The binder covered a mostly helical surface of a prophage protein from Lactococcus lactis, where alanines and leucines lay beside a stretch rich in glutamate and arginine.

Target sequence: MNEEKFNRIKRMFLKRLADNFWYDGQWKFSHTLKKNHQLAREQRSRVTQALRRCVTSEIFPTANILKMLPDYFTAEELSDIAEARIVQEERLREEKRQHMKILGTVRSAKRQRLTNLMIEPKTEVTLPNGNAAEFISKTDGGNFIFKEIKNYTTHLLTEQEARWIVEGK

The starting binder was a 117-residue nanobody: QVQLQESGGGLVQPGGSLRLSCAASGSITSNNFVGWYRQAPGKQREPVAISLSVDVLSYAEPVKGRFTISRDNAQNKVYLQMNSLKPEDTAVYYCWLVDGDRNTSSWGQGTQVTVSS

Modelled complex:
Amino acid sequence: MNEEKFNRIKRMFLKRLADNFWYDGQWKFSHTLKKNHQLAREQRSRVTQALRRCVTSEIFPTANILKMLPDYFTAEELSDIAEARIVQEERLREEKRQHMKILGTVRSAKRQRLTNLMIEPKTEVTLPNGNAAEFISKTDGGNFIFKEIKNYTTHLLTEQEARWIVEGK
Amino acid sequence: QVQLQESGGGLVQPGGSLRLSCAASGSITSNNFVGWYRQAPGKQREPVAISLSVDVLSYAEPVKGRFTISRDNAQNKVYLQMNSLKPEDTAVYYCWLVDGDRNTSSWGQGTQVTVSS
Repeated sequence: MNEEKFNRIKRMFLKRLADNFWYDGQWKFSHTLKKNHQLAREQRSRVTQALRRCVTSEIFPTANILKMLPDYFTAEELSDIAEARIVQEERLREEKRQHMKILGTVRSAKRQRLTNLMIEPKTEVTLPNGNAAEFISKTDGGNFIFKEIKNYTTHLLTEQEARWIVEGK
Repeated sequence: QVQLQESGGGLVQPGGSLRLSCAASGSITSNNFVGWYRQAPGKQREPVAISLSVDVLSYAEPVKGRFTISRDNAQNKVYLQMNSLKPEDTAVYYCWLVDGDRNTSSWGQGTQVTVSS
């Protein structure tokens, strides 16, 4: 799957989510799922959280999440999303390997601050690979998501790695 | 990686029926999508029917009401019952599986279906 096709599928997926779940200026995942599906309360909560991660991190959902959403997608869209997720997972694994180089650099940095790192939305940085990236969000695990502006590659960084990149140390 | 083997293709008259079978080399679980694609001469491969679970199915519009996908997780098999076949259904039919646990996809080698008088 080439980059152009991958990005078309991502845009289609995010558009379908917005078409079905965005109204009155906000995401209505739980409300819409309750109205249109007979999901158990725990399943509805799990799908809601997964979809929120999808829109904040521009990631594709797992097969377990997709099987709870068939009414929102055509067969072609479902197959495209499933294949694009495989590509995205491969990219994330490769990005983790590249971040091992960052760990070597960060270990030479001085003592970490005790306070949590705060990054304003849309903050632009230069990654160690030289590519421009934008801060997207902080994960539940305390990691930081950056997306390359040109090729849309997502980077998941630890607080220590993100501090080095944002603060220049 | 799961290996897939299709069977049941052949030559059939318009209005006829065929049942395609796909045997998987590994267990088909609740984390697996399974499905059927087809490729007609000179066209791109297209999805026909997808089973997201035993009870959650999605069909391409041209085949709704005529084709039925089913799966037997205990026997590691996927089926496509094709009824009211038309000449435009002539294609190579491929079995497809996404393994949500390994995050991989698998394709069969294909089986030819020809609908002709």

All structures and binding outcomes here were computed, and none was measured.

At the start, binder F33, L52 and V56 covered the patch formed by target A63, L66, K67, P70, L78 and A82. Binder Y37, P47, I50 and S58 lay along target A75, E76 and S79, while CDR3 reached target E83, I86 and E89. Each candidate carried substitutions in the baseline, the best binder design up to that point.

## Candidate 1: V54→P/N103→R

Predicted binding dropped with V54→P/N103→R. In CDR2, V54 had made no steady contact, while N103 in CDR3 had rested against target I86 and E89. The variant could not be placed reliably, and neither substitution could be blamed separately. Both were set aside.

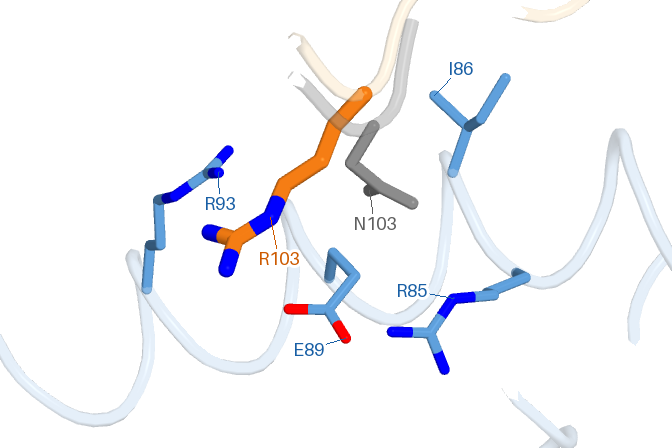
N103→R near target R85, I86, E89 and R93, with the old side chain gray, the new one orange and target residues blue. In every panel, a dashed line is a polar contact in that particular model; a bond that most other predictions lack is treated as absent in the text.

## Candidate 2: S30→D/N103→E

Taken as a pair, S30→D/N103→E appeared to favor binding in the model. Position 30 in CDR1 kept its backbone hydrogen bond to target K67. Binder E103 gave up the contact with target I86 but formed a salt bridge with R85, which may have offset its closeness to the like-charged E89. The pair entered the baseline.

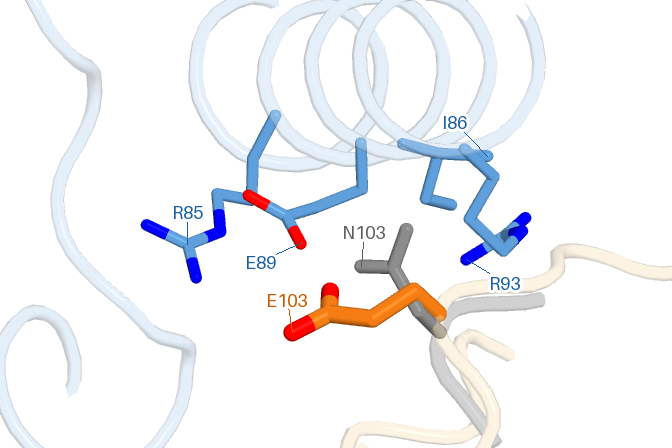
N103→E beside target R85, I86, E89 and R93.

## Candidate 3: F33→Y/L52→I

The F33→Y/L52→I variant, modelled with the target, seemed a far weaker binder. F33 in CDR1 had nestled among target A63, L66, K67 and A82, with L52 in CDR2 against K67. No dependable pose emerged. An added hydroxyl or a shifted branch might have fitted this largely nonpolar patch poorly, and the baseline stood.

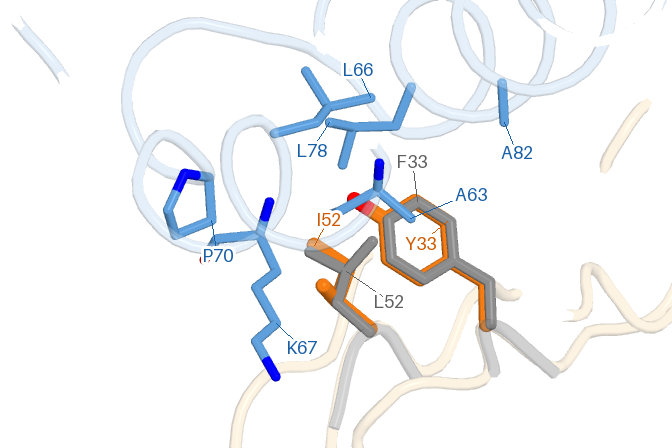
F33→Y/L52→I among target A63, L66, K67, P70, L78 and A82.

## Candidate 4: F33→S/L52→E

Much weaker binding was computed for F33→S/L52→E, which was not kept. The model gave no trustworthy placement. Serine removed the ring that had met target A63, L66, K67 and A82, and glutamate replaced a hydrophobic neighbour of K67, so lost nonpolar packing was a plausible cause.

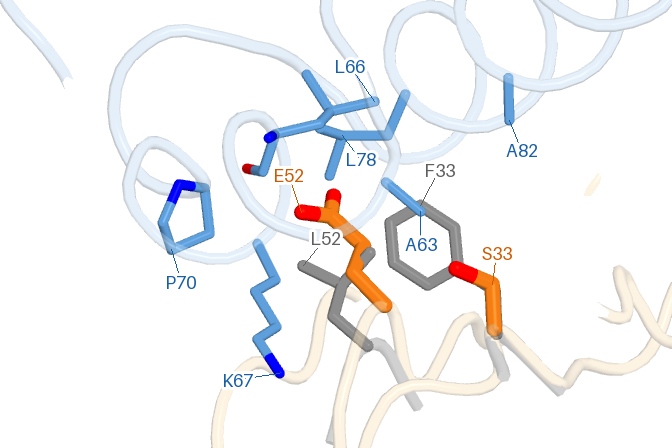
F33→S/L52→E laid onto the earlier design's pose, with target A63, L66, K67, P70, L78 and A82.

## Candidate 5: D30→S

With the reversion D30→S, predicted binding fell. Both residues made the same backbone hydrogen bond to target K67, so the contacts did not explain the difference, although aspartate may have attracted the lysine at longer range. D30 stayed, having shown a contribution of its own.

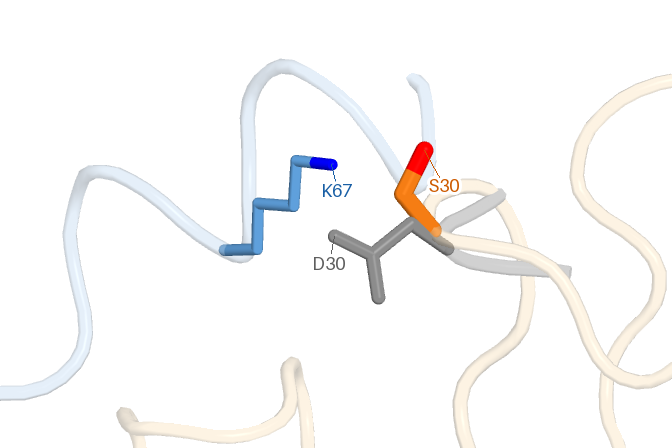
D30→S next to target K67.

## Candidate 6: G100→N

On its own, G100→N appeared to favor predicted binding strongly. This CDR3 glycine had only grazed target A63, whereas asparagine settled against it and hydrogen-bonded to target R85. Binder E103 meanwhile switched its salt bridge from target R85 to R93. The new side chain probably helped anchor the loop, and N100 joined the baseline.

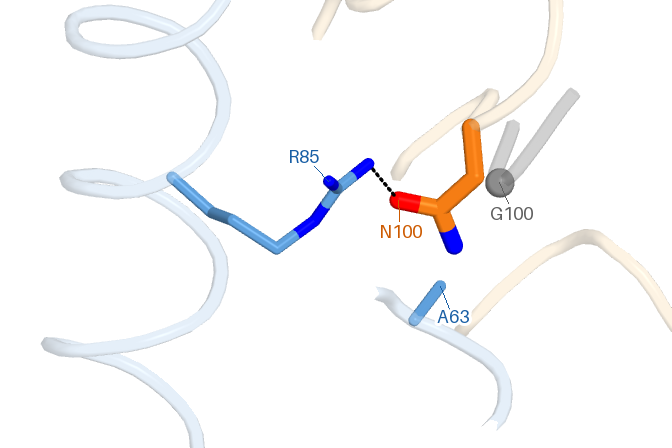
G100→N with target A63 and R85.

## Candidate 7: F33→H/Y59→F

Modelled in the complex, the F33→H/Y59→F variant looked much weaker. Histidine retained target A63 but lost L66, K67 and A82, and binder D30 lost its hydrogen bond to target K67. Position 59 in CDR2 merely brushed target A75 with either ring. This pointed to position 33 without isolating it, and the baseline was unchanged.

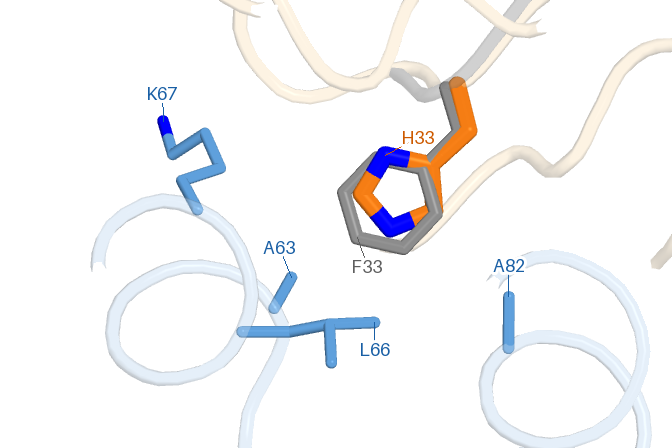
F33→H amid target A63, L66, K67 and A82.

## Candidate 8: S58→G/Y59→D

For S58→G/Y59→D, the computation gave far weaker binding. In CDR2, S58 had leaned on target A75, which Y59 scarcely reached. With no reliable pose for the variant, a loosened CDR2 strand was only one possible explanation. Neither substitution was retained.

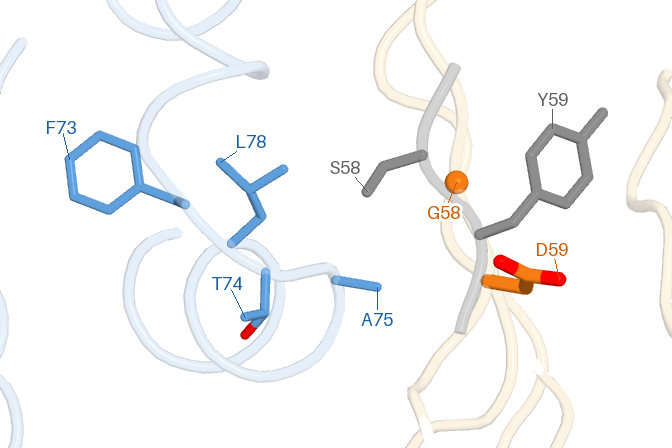
S58→G/Y59→D near target F73, T74, A75 and L78.

## Candidate 9: Y59→N/S105→P

Expected binding dropped sharply with Y59→N/S105→P, and the binder's placement became uncertain. S105 in CDR3 had hydrogen-bonded to target E83. Proline cannot donate such a bond and restricts the backbone, but losing the binder's Y59 ring could also have mattered. The pair was discarded.

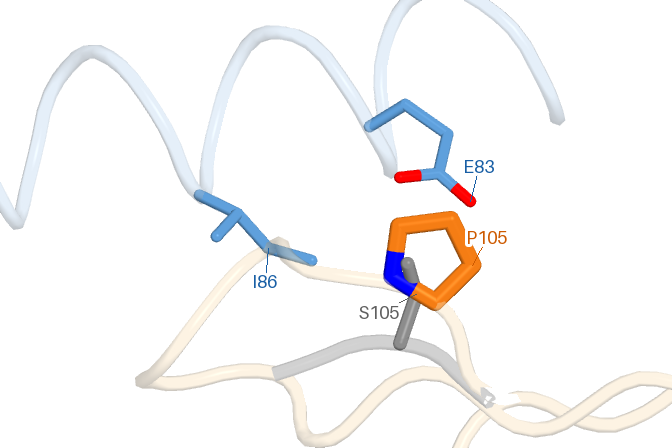
S105→P laid onto the earlier design's pose, with target E83 and I86.

## Candidate 10: L52→A

Taken alone, L52→A appeared to disfavor binding heavily in the model. Leucine had spanned target K67 and L78, and alanine was probably too short to do so, though no credible pose was available to confirm it. L52 remained.

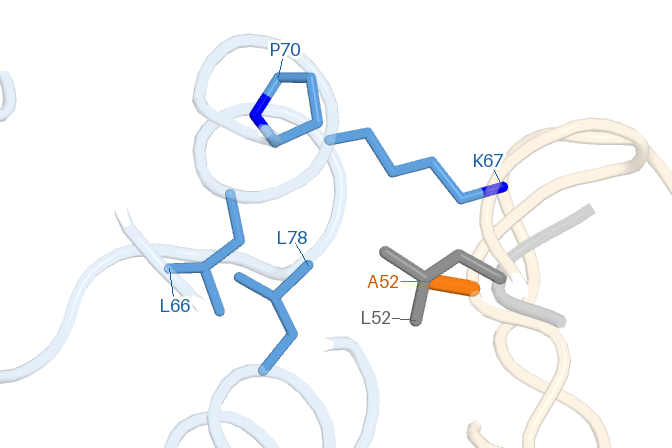
L52→A facing target L66, K67, P70 and L78.

## Candidate 11: E103→R

The modelled E103→R variant seemed a stronger binder. Glutamate had paired with target R93 while sitting close to E89. Arginine lay along target I86, E89 and E90 and formed a salt bridge with E90, apparently outweighing repulsion from R93. Binder L52 also gained contact with target L66, and binder V56 with target K67.

R103 entered the baseline. Its poor showing in the first candidate may have reflected the accompanying V54→P, or the absence of D30 and N100.

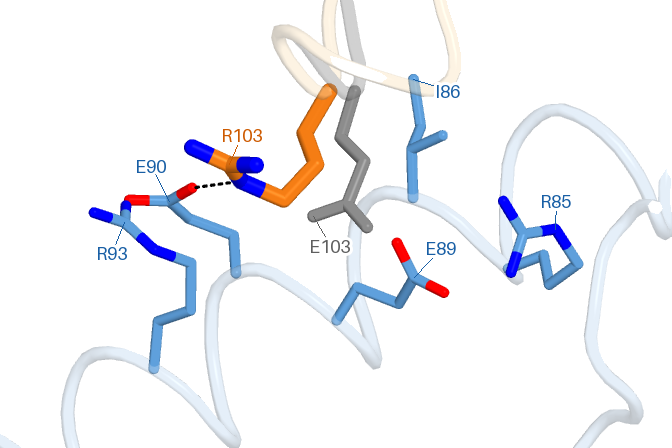
E103→R alongside target R85, I86, E89, E90 and R93.

## Candidate 12: L52→Y

Far weaker binding was computed for L52→Y. Leucine had fitted against target L66 and K67, while the tyrosine variant found no convincing pose. The site may have had too little room for a large, rigid ring, and leucine was kept.

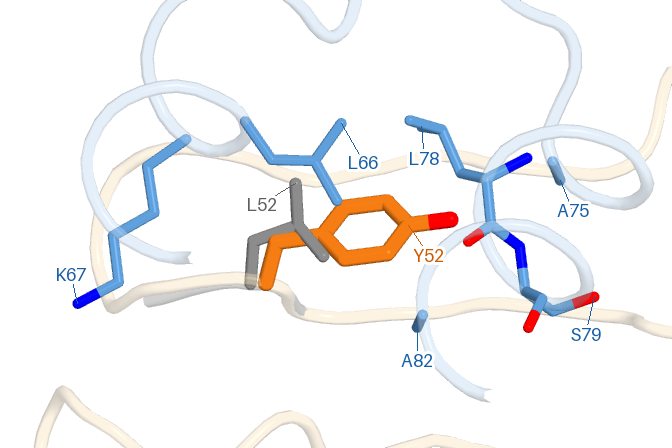
L52→Y laid onto the earlier design's pose, with target L66, K67, A75, L78, S79 and A82.

## Candidate 13: V56→S

Predicted binding stayed about level with V56→S. This CDR2 position lost target P70, still touched K67 and gained a hydrogen bond to its backbone, while binder framework residue P47 picked up target A75. Gains and losses seemed to cancel, and the baseline retained valine.

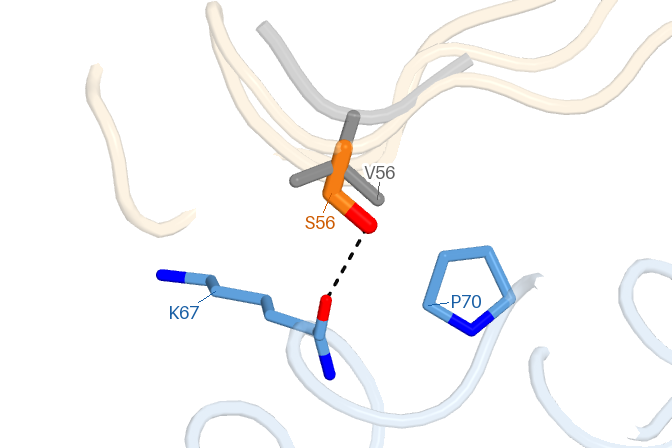
V56→S beside target K67 and P70.

## Candidate 14: V98→I

By itself, V98→I appeared roughly neutral for modelled binding. Valine in CDR3 had touched target I86, and isoleucine reached A82 and E83 as well. The contacts did not explain why this wider reach brought no clear benefit. V98 stayed.

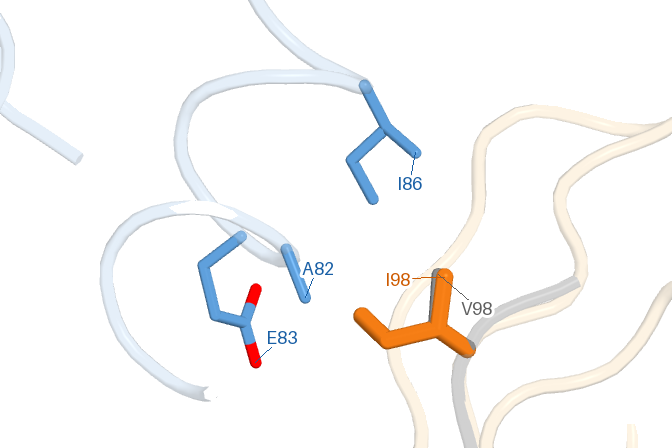
V98→I with target A82, E83 and I86.

## Candidate 15: F33→I

The F33→I variant was modelled as a much weaker binder. Isoleucine held target A63 but lost L66, K67 and A82. Binder L52, N100 and R103 also lost their respective contacts with target L66, A63 and I86. The phenyl ring therefore seemed to seat the wider interface in a way that hydrophobicity alone could not, and it was retained.

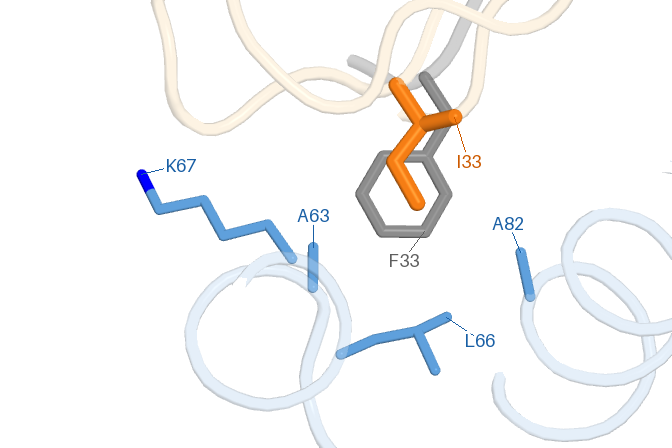
F33→I among target A63, L66, K67 and A82.

## The resulting design

The best design was candidate 11, carrying S30→D/G100→N/N103→R. It was predicted to bind far better than the starting nanobody, with a confidently modelled interface.

Final sequence: QVQLQESGGGLVQPGGSLRLSCAASGSITDNNFVGWYRQAPGKQREPVAISLSVDVLSYAEPVKGRFTISRDNAQNKVYLQMNSLKPEDTAVYYCWLVDNDRRTSSWGQGTQVTVSS

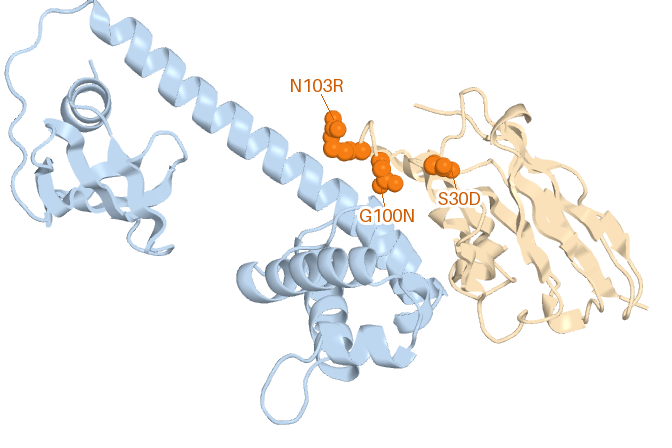
The whole final complex, with the target pale blue, the binder pale orange and the side chains that differ from the start as orange spheres.

The predictions favored a nonpolar core of binder F33 and L52 over target A63, L66, K67 and A82. Around it, they preferred aspartate at binder position 30 near target K67, asparagine at 100 to reach target A63 and R85, and arginine at 103 to pair with target E90. The final model also kept hydrogen bonds from binder Y37 to target S79 and from binder W96 and S105 to target E83, although none was tested alone. Binder position 56 tolerated serine, and 98 tolerated isoleucine.

The clearest thing to avoid was replacing binder F33 or L52, since every candidate that did so had far weaker predicted binding. Proline at binder position 54 or 105, glycine at 58 and replacements of Y59 also warranted caution, though each was seen only alongside another substitution.